# A helical minibinder against a DUF2188 protein from Rhodococcus

The starting design was a minibinder of 74 residues that laid two helices against its target, a DUF2188 domain-containing protein from Rhodococcus.

Target sequence: MAANSAHVVWVSSSSWWKVTLNGIARDHKPVKAEAIASGRRLLKSVGGGELVIHNMDGSIAEKDTIAPGNDPSRIPG

Starting binder sequence: MSAAQIEAELNELLIGFRHLQVYANEVFAAYAAGDRSPESDEKVRDIHDQLAYDRSRIAELRRELAEAKAKEAQ

Here is the predicted structure of the unmutated complex.
Amino acid sequence: MAANSAHVVWVSSSSWWKVTLNGIARDHKPVKAEAIASGRRLLKSVGGGELVIHNMDGSIAEKDTIAPGNDPSRIPG
Amino acid sequence: MSAAQIEAELNELLIGFRHLQVYANEVFAAYAAGDRSPESDEKVRDIHDQLAYDRSRIAELRRELAEAKAKEAQ
């Protein structure tokens, strides 16, 4: 039943943004905008869901609903 | 936190800070050369905020490290 949930979280100890999907780290980006873009692409690839974007202090800044993406060329062989 | 623990945190942060600075220089150069989209504006703003955070946090950790070292030398 669970809809996918991705989070964009600041990692102050390493000076980068972590992108998680359903609680599992999937990406790191140096800049917030890039991490947000990564989270959107990830959610589109898995059928859509909620993207939760955090502030640098850890609080939630924004929640975006991401529609499923069109990924026809990713099916192997 | 011990001085060793603070120093480990500081070293990790310095590595991330240096990587961000290198990345930032490339982004800022492109921006100055006229690569001015809404996406570029947002990225430039993010980088400025993140660098400011890092500089403040580095200064804080250096003060804490000096204090911890002084206490451990007592």

Nothing was measured in a laboratory: every structure and every effect on binding was a computed prediction.

Helix 1 of the binder ran past a serine-rich loop of the target. Binder E12 and L13 met this loop at S13 and S14, while binder Y23 reached target P30, V31 and E34. On helix 2, binder E42, K43, D46 and I47 faced target V31 to E34, where another loop entered a helix. Binder Q50, Y53 and D54 covered the neighbouring surface, which included target W10, S15, W17 and M56.

Each round made one mutation in the best binder so far, called the reference.

## Round 1: E to A at position 42

Predicted binding after E to A at position 42 was better than that of the starting design. Binder E42, on helix 2, had rested against target A33, whereas alanine made no lasting contact with the target. Losing a contact does not explain a gain, although alanine favours helices and may have steadied this one. The mutation was carried forward.

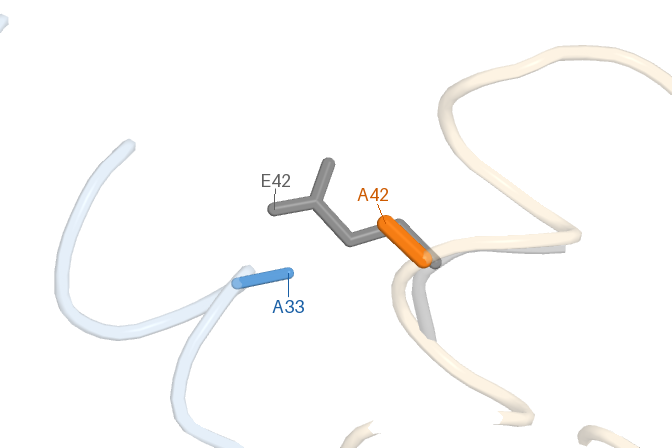
E to A at position 42 beside target A33, with the old side chain in gray, the new one in orange and the target in blue. Only one of the repeated predictions is pictured each time, with dashes for its possible hydrogen bonds; the text follows the consensus of the predictions, so the two can differ.

## Round 2: H to R at position 19

In the variant with H to R at position 19, the modelled bond with the target was stronger than in the reference. The histidine on helix 1 had found no regular partner. Arginine hydrogen-bonded to the backbone of target S14 and lay against target W16, and the backbone hydrogen bond between binder L13 and target S13, seen in the starting design, reappeared. Its length and flat, hydrogen-donating tip probably let arginine reach groups that histidine could not. R19 joined A42 in the reference.

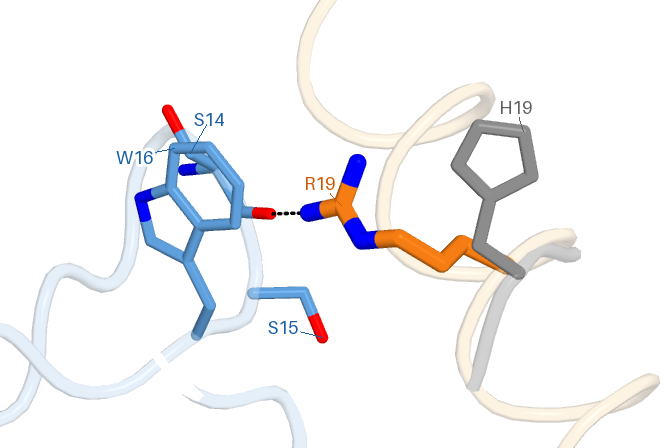
H to R at position 19, with target S14, S15 and W16.

## Round 3: L to I at position 13

Set against the reference, the variant with L to I at position 13 was predicted to bind more weakly. The backbone hydrogen bond to target S13 survived, but packing was lost between binder Y23 and target E34 and between binder K43 and target V31. Isoleucine branches closer to the backbone than leucine and may have altered how the helices sat. Leucine was retained.

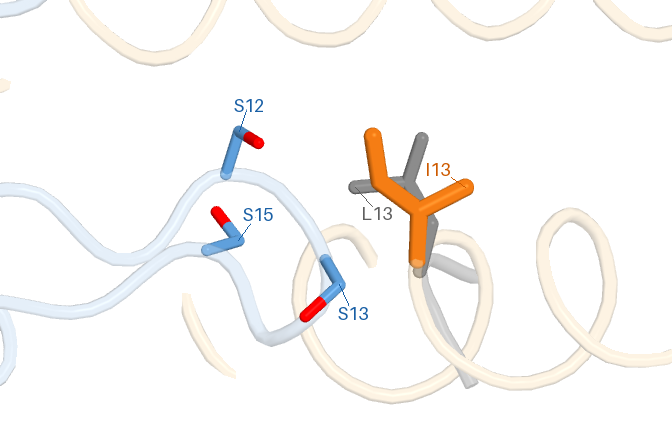
L to I at position 13, with target S12, S13 and S15.

## Round 4: K to F at position 43

With K to F at position 43, the predicted affinity fell sharply. Binder K43 had touched target V31 and E34 and formed a salt bridge with the latter. The variant could not be placed reliably on the target, so its contacts were unknown. A likely cause was the exchange of a flexible positive partner for target E34 with a bulky neutral ring. The mutation was dropped.

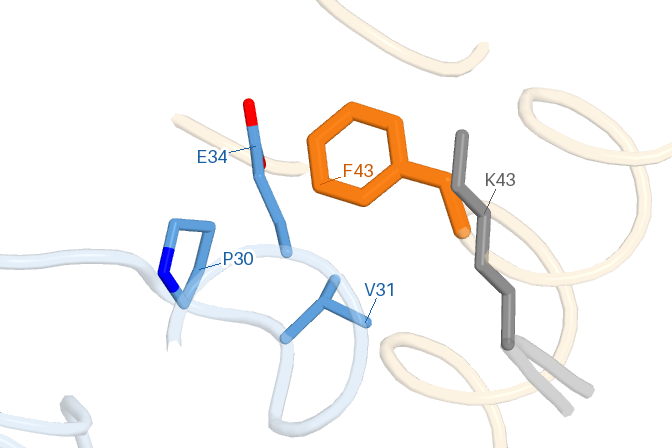
K to F at position 43, with target P30, V31 and E34.

## Round 5: Q to K at position 50

Per the model, binding after Q to K at position 50 moved far downward from the reference. Binder Q50 had nestled among target W10, W17 and M56, hydrogen-bonding to W17 and to the backbone of target P30 and K32. No trustworthy arrangement emerged with lysine. A glutamine amide both donates and accepts hydrogen bonds, whereas lysine only donates and brings a charge that this site probably tolerated poorly. Glutamine stayed.

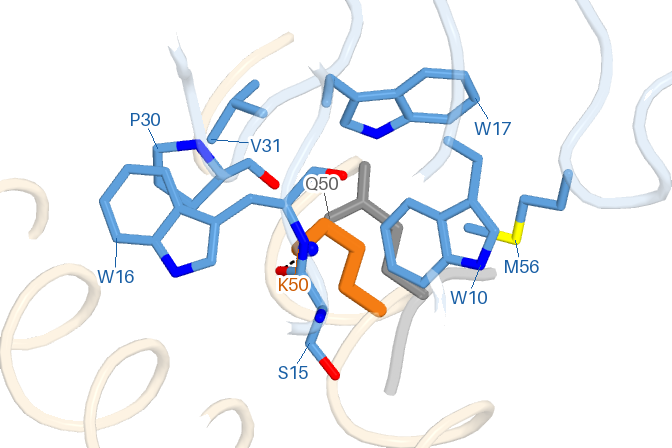
Q to K at position 50, with target W10, W17, P30 and M56 among the surrounding residues.

## Round 6: L to Y at position 13

Computed binding after L to Y at position 13 was much worse than that of the reference. Tyrosine leaned on target S12, and the backbone hydrogen bond to target S13 disappeared. Binder E12 also lost its hydrogen bond to target S14, and binder Y23 and Y53 lost their packing against target E34 and S12, respectively. The large ring may have pushed the binder out of register with the serine loop. The reference was unchanged.

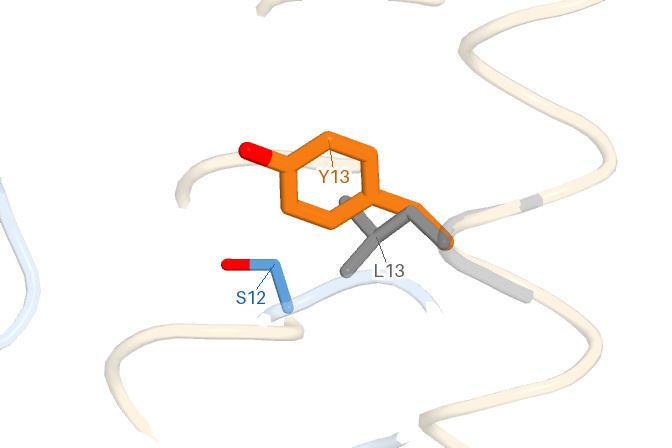
L to Y at position 13 near target S12, with the old binder laid onto the new pose.

## Round 7: Q to N at position 50

In the variant with Q to N at position 50, the predicted association was far weaker than in the reference. The model could not settle on a placement for this binder. Asparagine keeps the amide but is one carbon shorter, which suggests that reaching both target W17 and the backbone of target P30 and K32 depended on length as well as chemistry. The variant was set aside.

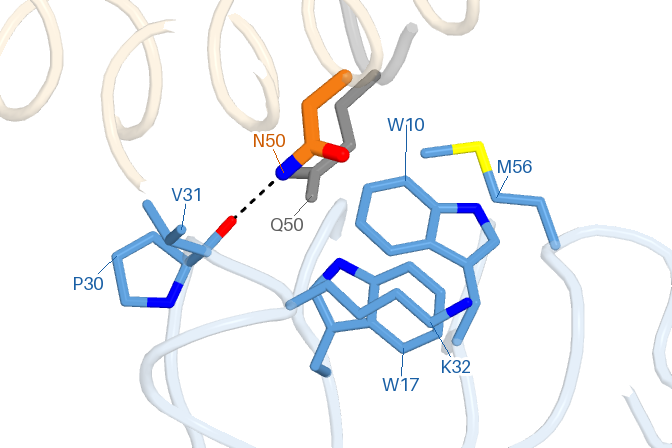
Q to N at position 50, with target W10, W17, P30, V31, K32 and M56.

## Round 8: G to E at position 16

Compared with the reference, the variant with G to E at position 16 was expected to bind far more weakly. Binder G16, on helix 1, had only grazed target S14 and S15, and the variant yielded no dependable complex. Having no side chain, glycine probably left room for the target to approach the helix, room that glutamate would fill. Glycine was kept.

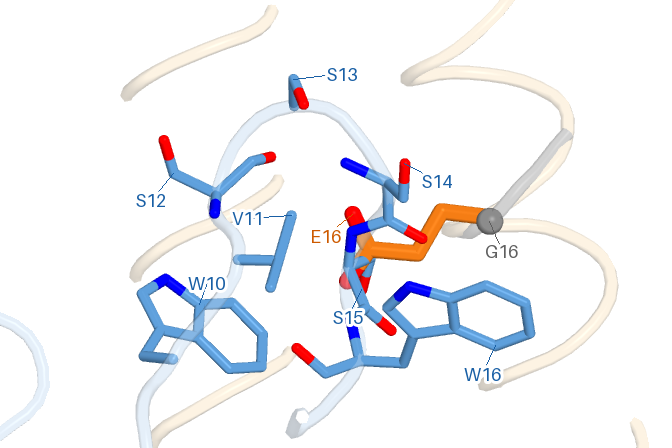
G to E at position 16 beside target W10 through W16, with the variant laid onto the earlier design's pose.

## Round 9: E to L at position 12

With E to L at position 12, the modelled affinity fell. Binder E12 had lain against target S13 and hydrogen-bonded to target S14. Leucine, whose side chain cannot form hydrogen bonds, merely brushed S13. Binder L13 lost its backbone bond to target S13, and binder Y53 parted from target S12, suggesting that the glutamate helped hold the loop close. The mutation was not adopted.

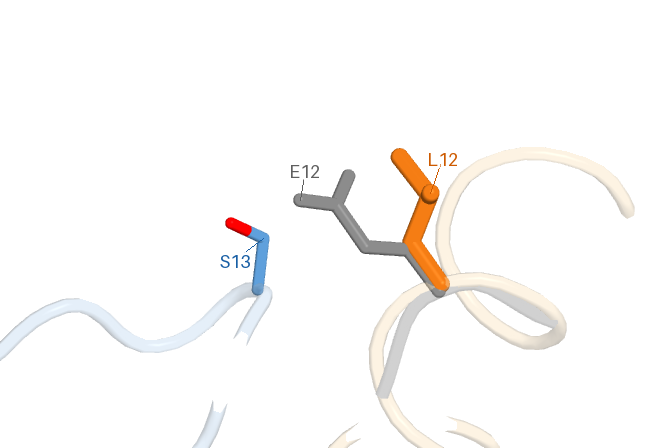
E to L at position 12 near target S13, with the old binder laid onto the new pose.

## Round 10: D to F at position 54

In the prediction, binding after D to F at position 54 moved steeply downward. Binder D54, on helix 2, had hydrogen-bonded to target S15, whereas phenylalanine settled against target W10. On helix 1, binder E12 and L13 lost their hold on target S13 and S14. The new aromatic contact apparently could not make up for the polar contacts lost along the serines. Aspartate remained.

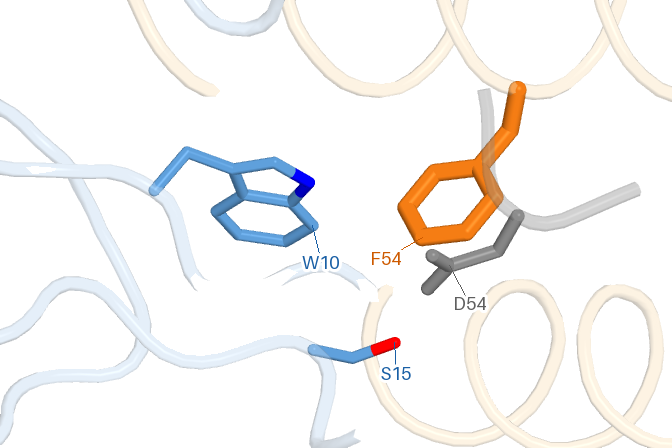
D to F at position 54, with target W10 and S15.

## Round 11: Q to S at position 50

Predicted binding after Q to S at position 50 was far worse than that of the reference. The binder took up a different position, in which serine hydrogen-bonded to target D27 and K29 and to the backbone of target H28. Serine was probably too short to reproduce the glutamine's network around target W17, and its new bonds did not compensate. The reference kept Q50.

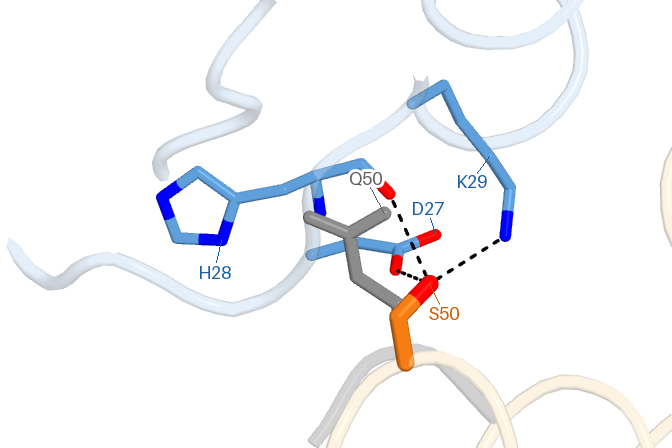
Q to S at position 50 near target D27, H28 and K29, with the old binder laid onto the new pose.

## Round 12: E to Q at position 12

In the variant with E to Q at position 12, the computed bond with the target was weaker than in the reference. Glutamine preserved both the packing against target S13 and the hydrogen bond to target S14, but neighbouring binder L13 lost its backbone bond to the loop. Since the two side chains have nearly the same shape, the charged carboxylate may have been the firmer anchor. Glutamate was retained.

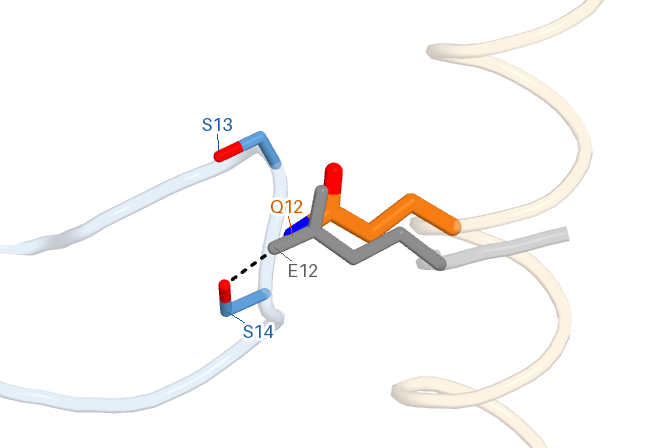
E to Q at position 12, with target S13 and S14.

## Round 13: S to L at position 40

Set against the reference, the variant with S to L at position 40 was predicted to bind more tightly. Neither residue at this helix 2 position engaged the target consistently. Binder D46 gained a hydrogen bond to the backbone of target K32, while binder K43 and I47 drew away from target V31. The benefit was presumably indirect, perhaps because leucine favours a helix more than serine does. L40 was carried forward with R19 and A42.

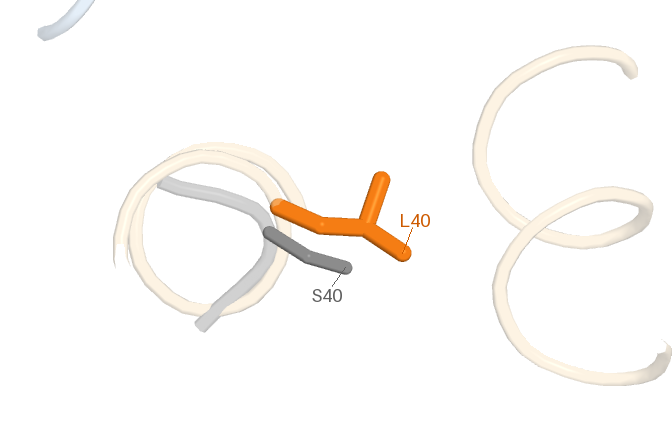
S to L at position 40, with no target residue near enough to be drawn.

## Round 14: D to E at position 46

With D to E at position 46, the expected affinity fell a long way. Binder D46 had fitted against target V31 and K32 and hydrogen-bonded to the backbone of K32 and A33. There, at the start of a target helix, exposed backbone NH groups suit a carboxylate. Glutamate bonded to and touched only target A33. Binder I47 regained target V31, but binder K43 lost its packing against target E34. The extra carbon probably carried the carboxylate past its best position, and the mutation was discarded.

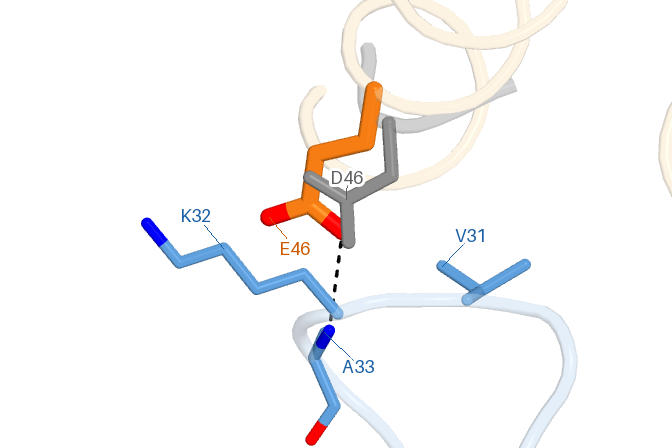
D to E at position 46, with target V31, K32 and A33.

## Round 15: L to R at position 13

Per the model, binding after L to R at position 13 dropped far below the reference. Arginine skimmed target S12, and the backbone bond to target S13 was gone. Binder E12 and R19 both lost their hydrogen bonds to target S14, and binder Y23 its packing against target E34. New contacts, from binder L20 to target S15 and from binder K43 and I47 to target V31, did not offset this. As with tyrosine, a larger side chain seemed to unsettle helix 1 at the loop. Leucine stayed.

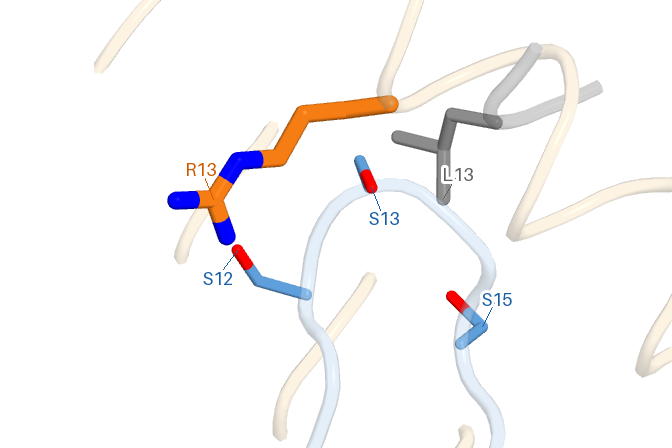
L to R at position 13, with target S12, S13 and S15.

## Round 16: Y to H at position 53

Modelled binding after Y to H at position 53 was worse than that of the reference. Binder Y53 had spanned target W10, S12 and M56. Histidine kept W10 and M56 but missed S12, so the smaller, more polar ring probably covered this patch less well. Tyrosine was kept.

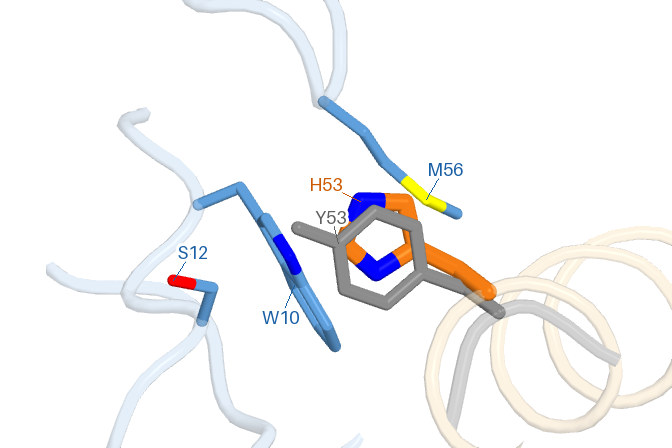
Y to H at position 53, with target W10, S12 and M56.

## Round 17: E to T at position 12

In the variant with E to T at position 12, the predicted bond with the target was much weaker than in the reference. Threonine still touched target S13 but made no hydrogen bond to target S14, probably for lack of reach. Binder R19 and D46 lost their bonds to the backbone of target S14 and K32, respectively, and binder Y23 lost packing against target E34. Added packing by binder L20, K43 and I47 did not make up the difference, and the reference stood.

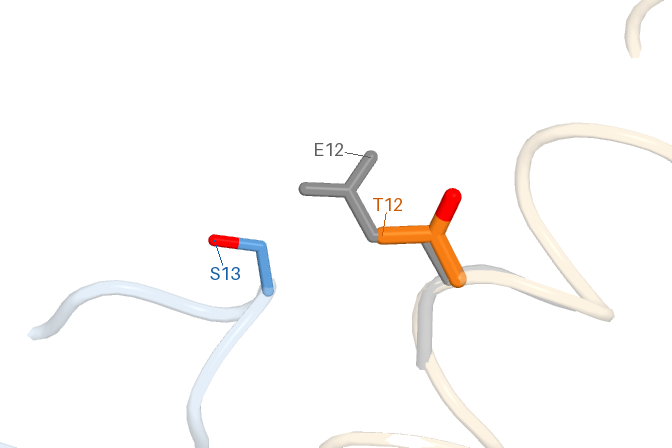
E to T at position 12 near target S13, with the old binder laid onto the new pose.

## Round 18: A to K at position 4

The variant with A to K at position 4 and the reference were predicted to bind about equally well. This position lay early in helix 1, where neither alanine nor lysine had a persistent target partner, which probably explains the indifference. Alanine was retained.

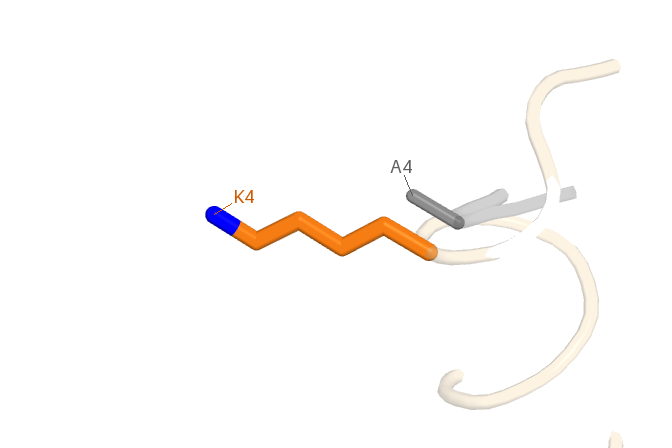
A to K at position 4, with no target residue close enough to appear.

## Round 19: E to W at position 12

With E to W at position 12, the computed affinity fell steeply. Tryptophan made only glancing contact with target S13, and the hydrogen bonds to target S14 from both this position and binder R19 vanished. Binder K43 and I47 regained target V31, but the bulky ring appeared to be a poor match for the small, polar loop. The mutation was not kept.

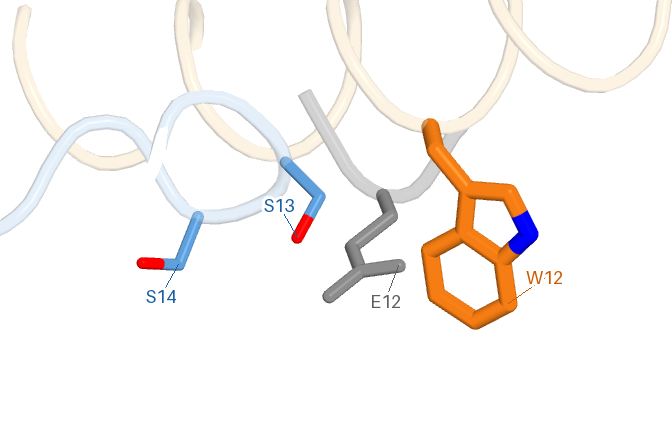
E to W at position 12, with target S13 and S14.

## The final design

The best design combined E to A at position 42, H to R at position 19 and S to L at position 40. It was predicted to bind far better than the starting design, and its interface was modelled with confidence.

Final binder sequence: MSAAQIEAELNELLIGFRRLQVYANEVFAAYAAGDRSPELDAKVRDIHDQLAYDRSRIAELRRELAEAKAKEAQ

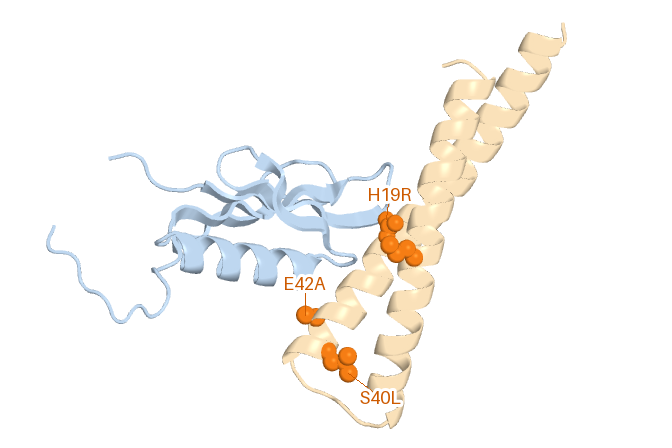
The whole final complex, with the target in pale blue, the binder in pale orange and the side chains that differ from the start as orange spheres.

## What this target wants from a binder

On helix 1, the predictions favoured a close, hydrogen-bonded fit to the target's serine loop. This meant glutamate at position 12 for target S14, leucine at 13 with its backbone bonded to target S13, glycine at 16, apparently for clearance, and arginine at 19 to reach target S14 and W16. Binder Y23 lay against target P30, V31 and E34, but was never varied.

On helix 2, they favoured lysine at 43 opposite target E34, the short aspartate at 46 at the start of the target helix, and glutamine at 50 to link target W17 with the backbone of P30 and K32. Tyrosine suited position 53, over target W10, S12 and M56, and aspartate suited 54, beside target S15. Helix-favouring leucine at 40 and alanine at 42 helped without direct contact.

The predictions argued against changing the length or chemistry of the polar anchors at binder positions 12, 46 and 50, putting aromatic rings in place of the charges at 12, 43 and 54, and adding bulk at 13 or 16. Even conservative exchanges lowered predicted binding, and extra packing did not rescue variants that had lost their hydrogen bonds to the serine loop.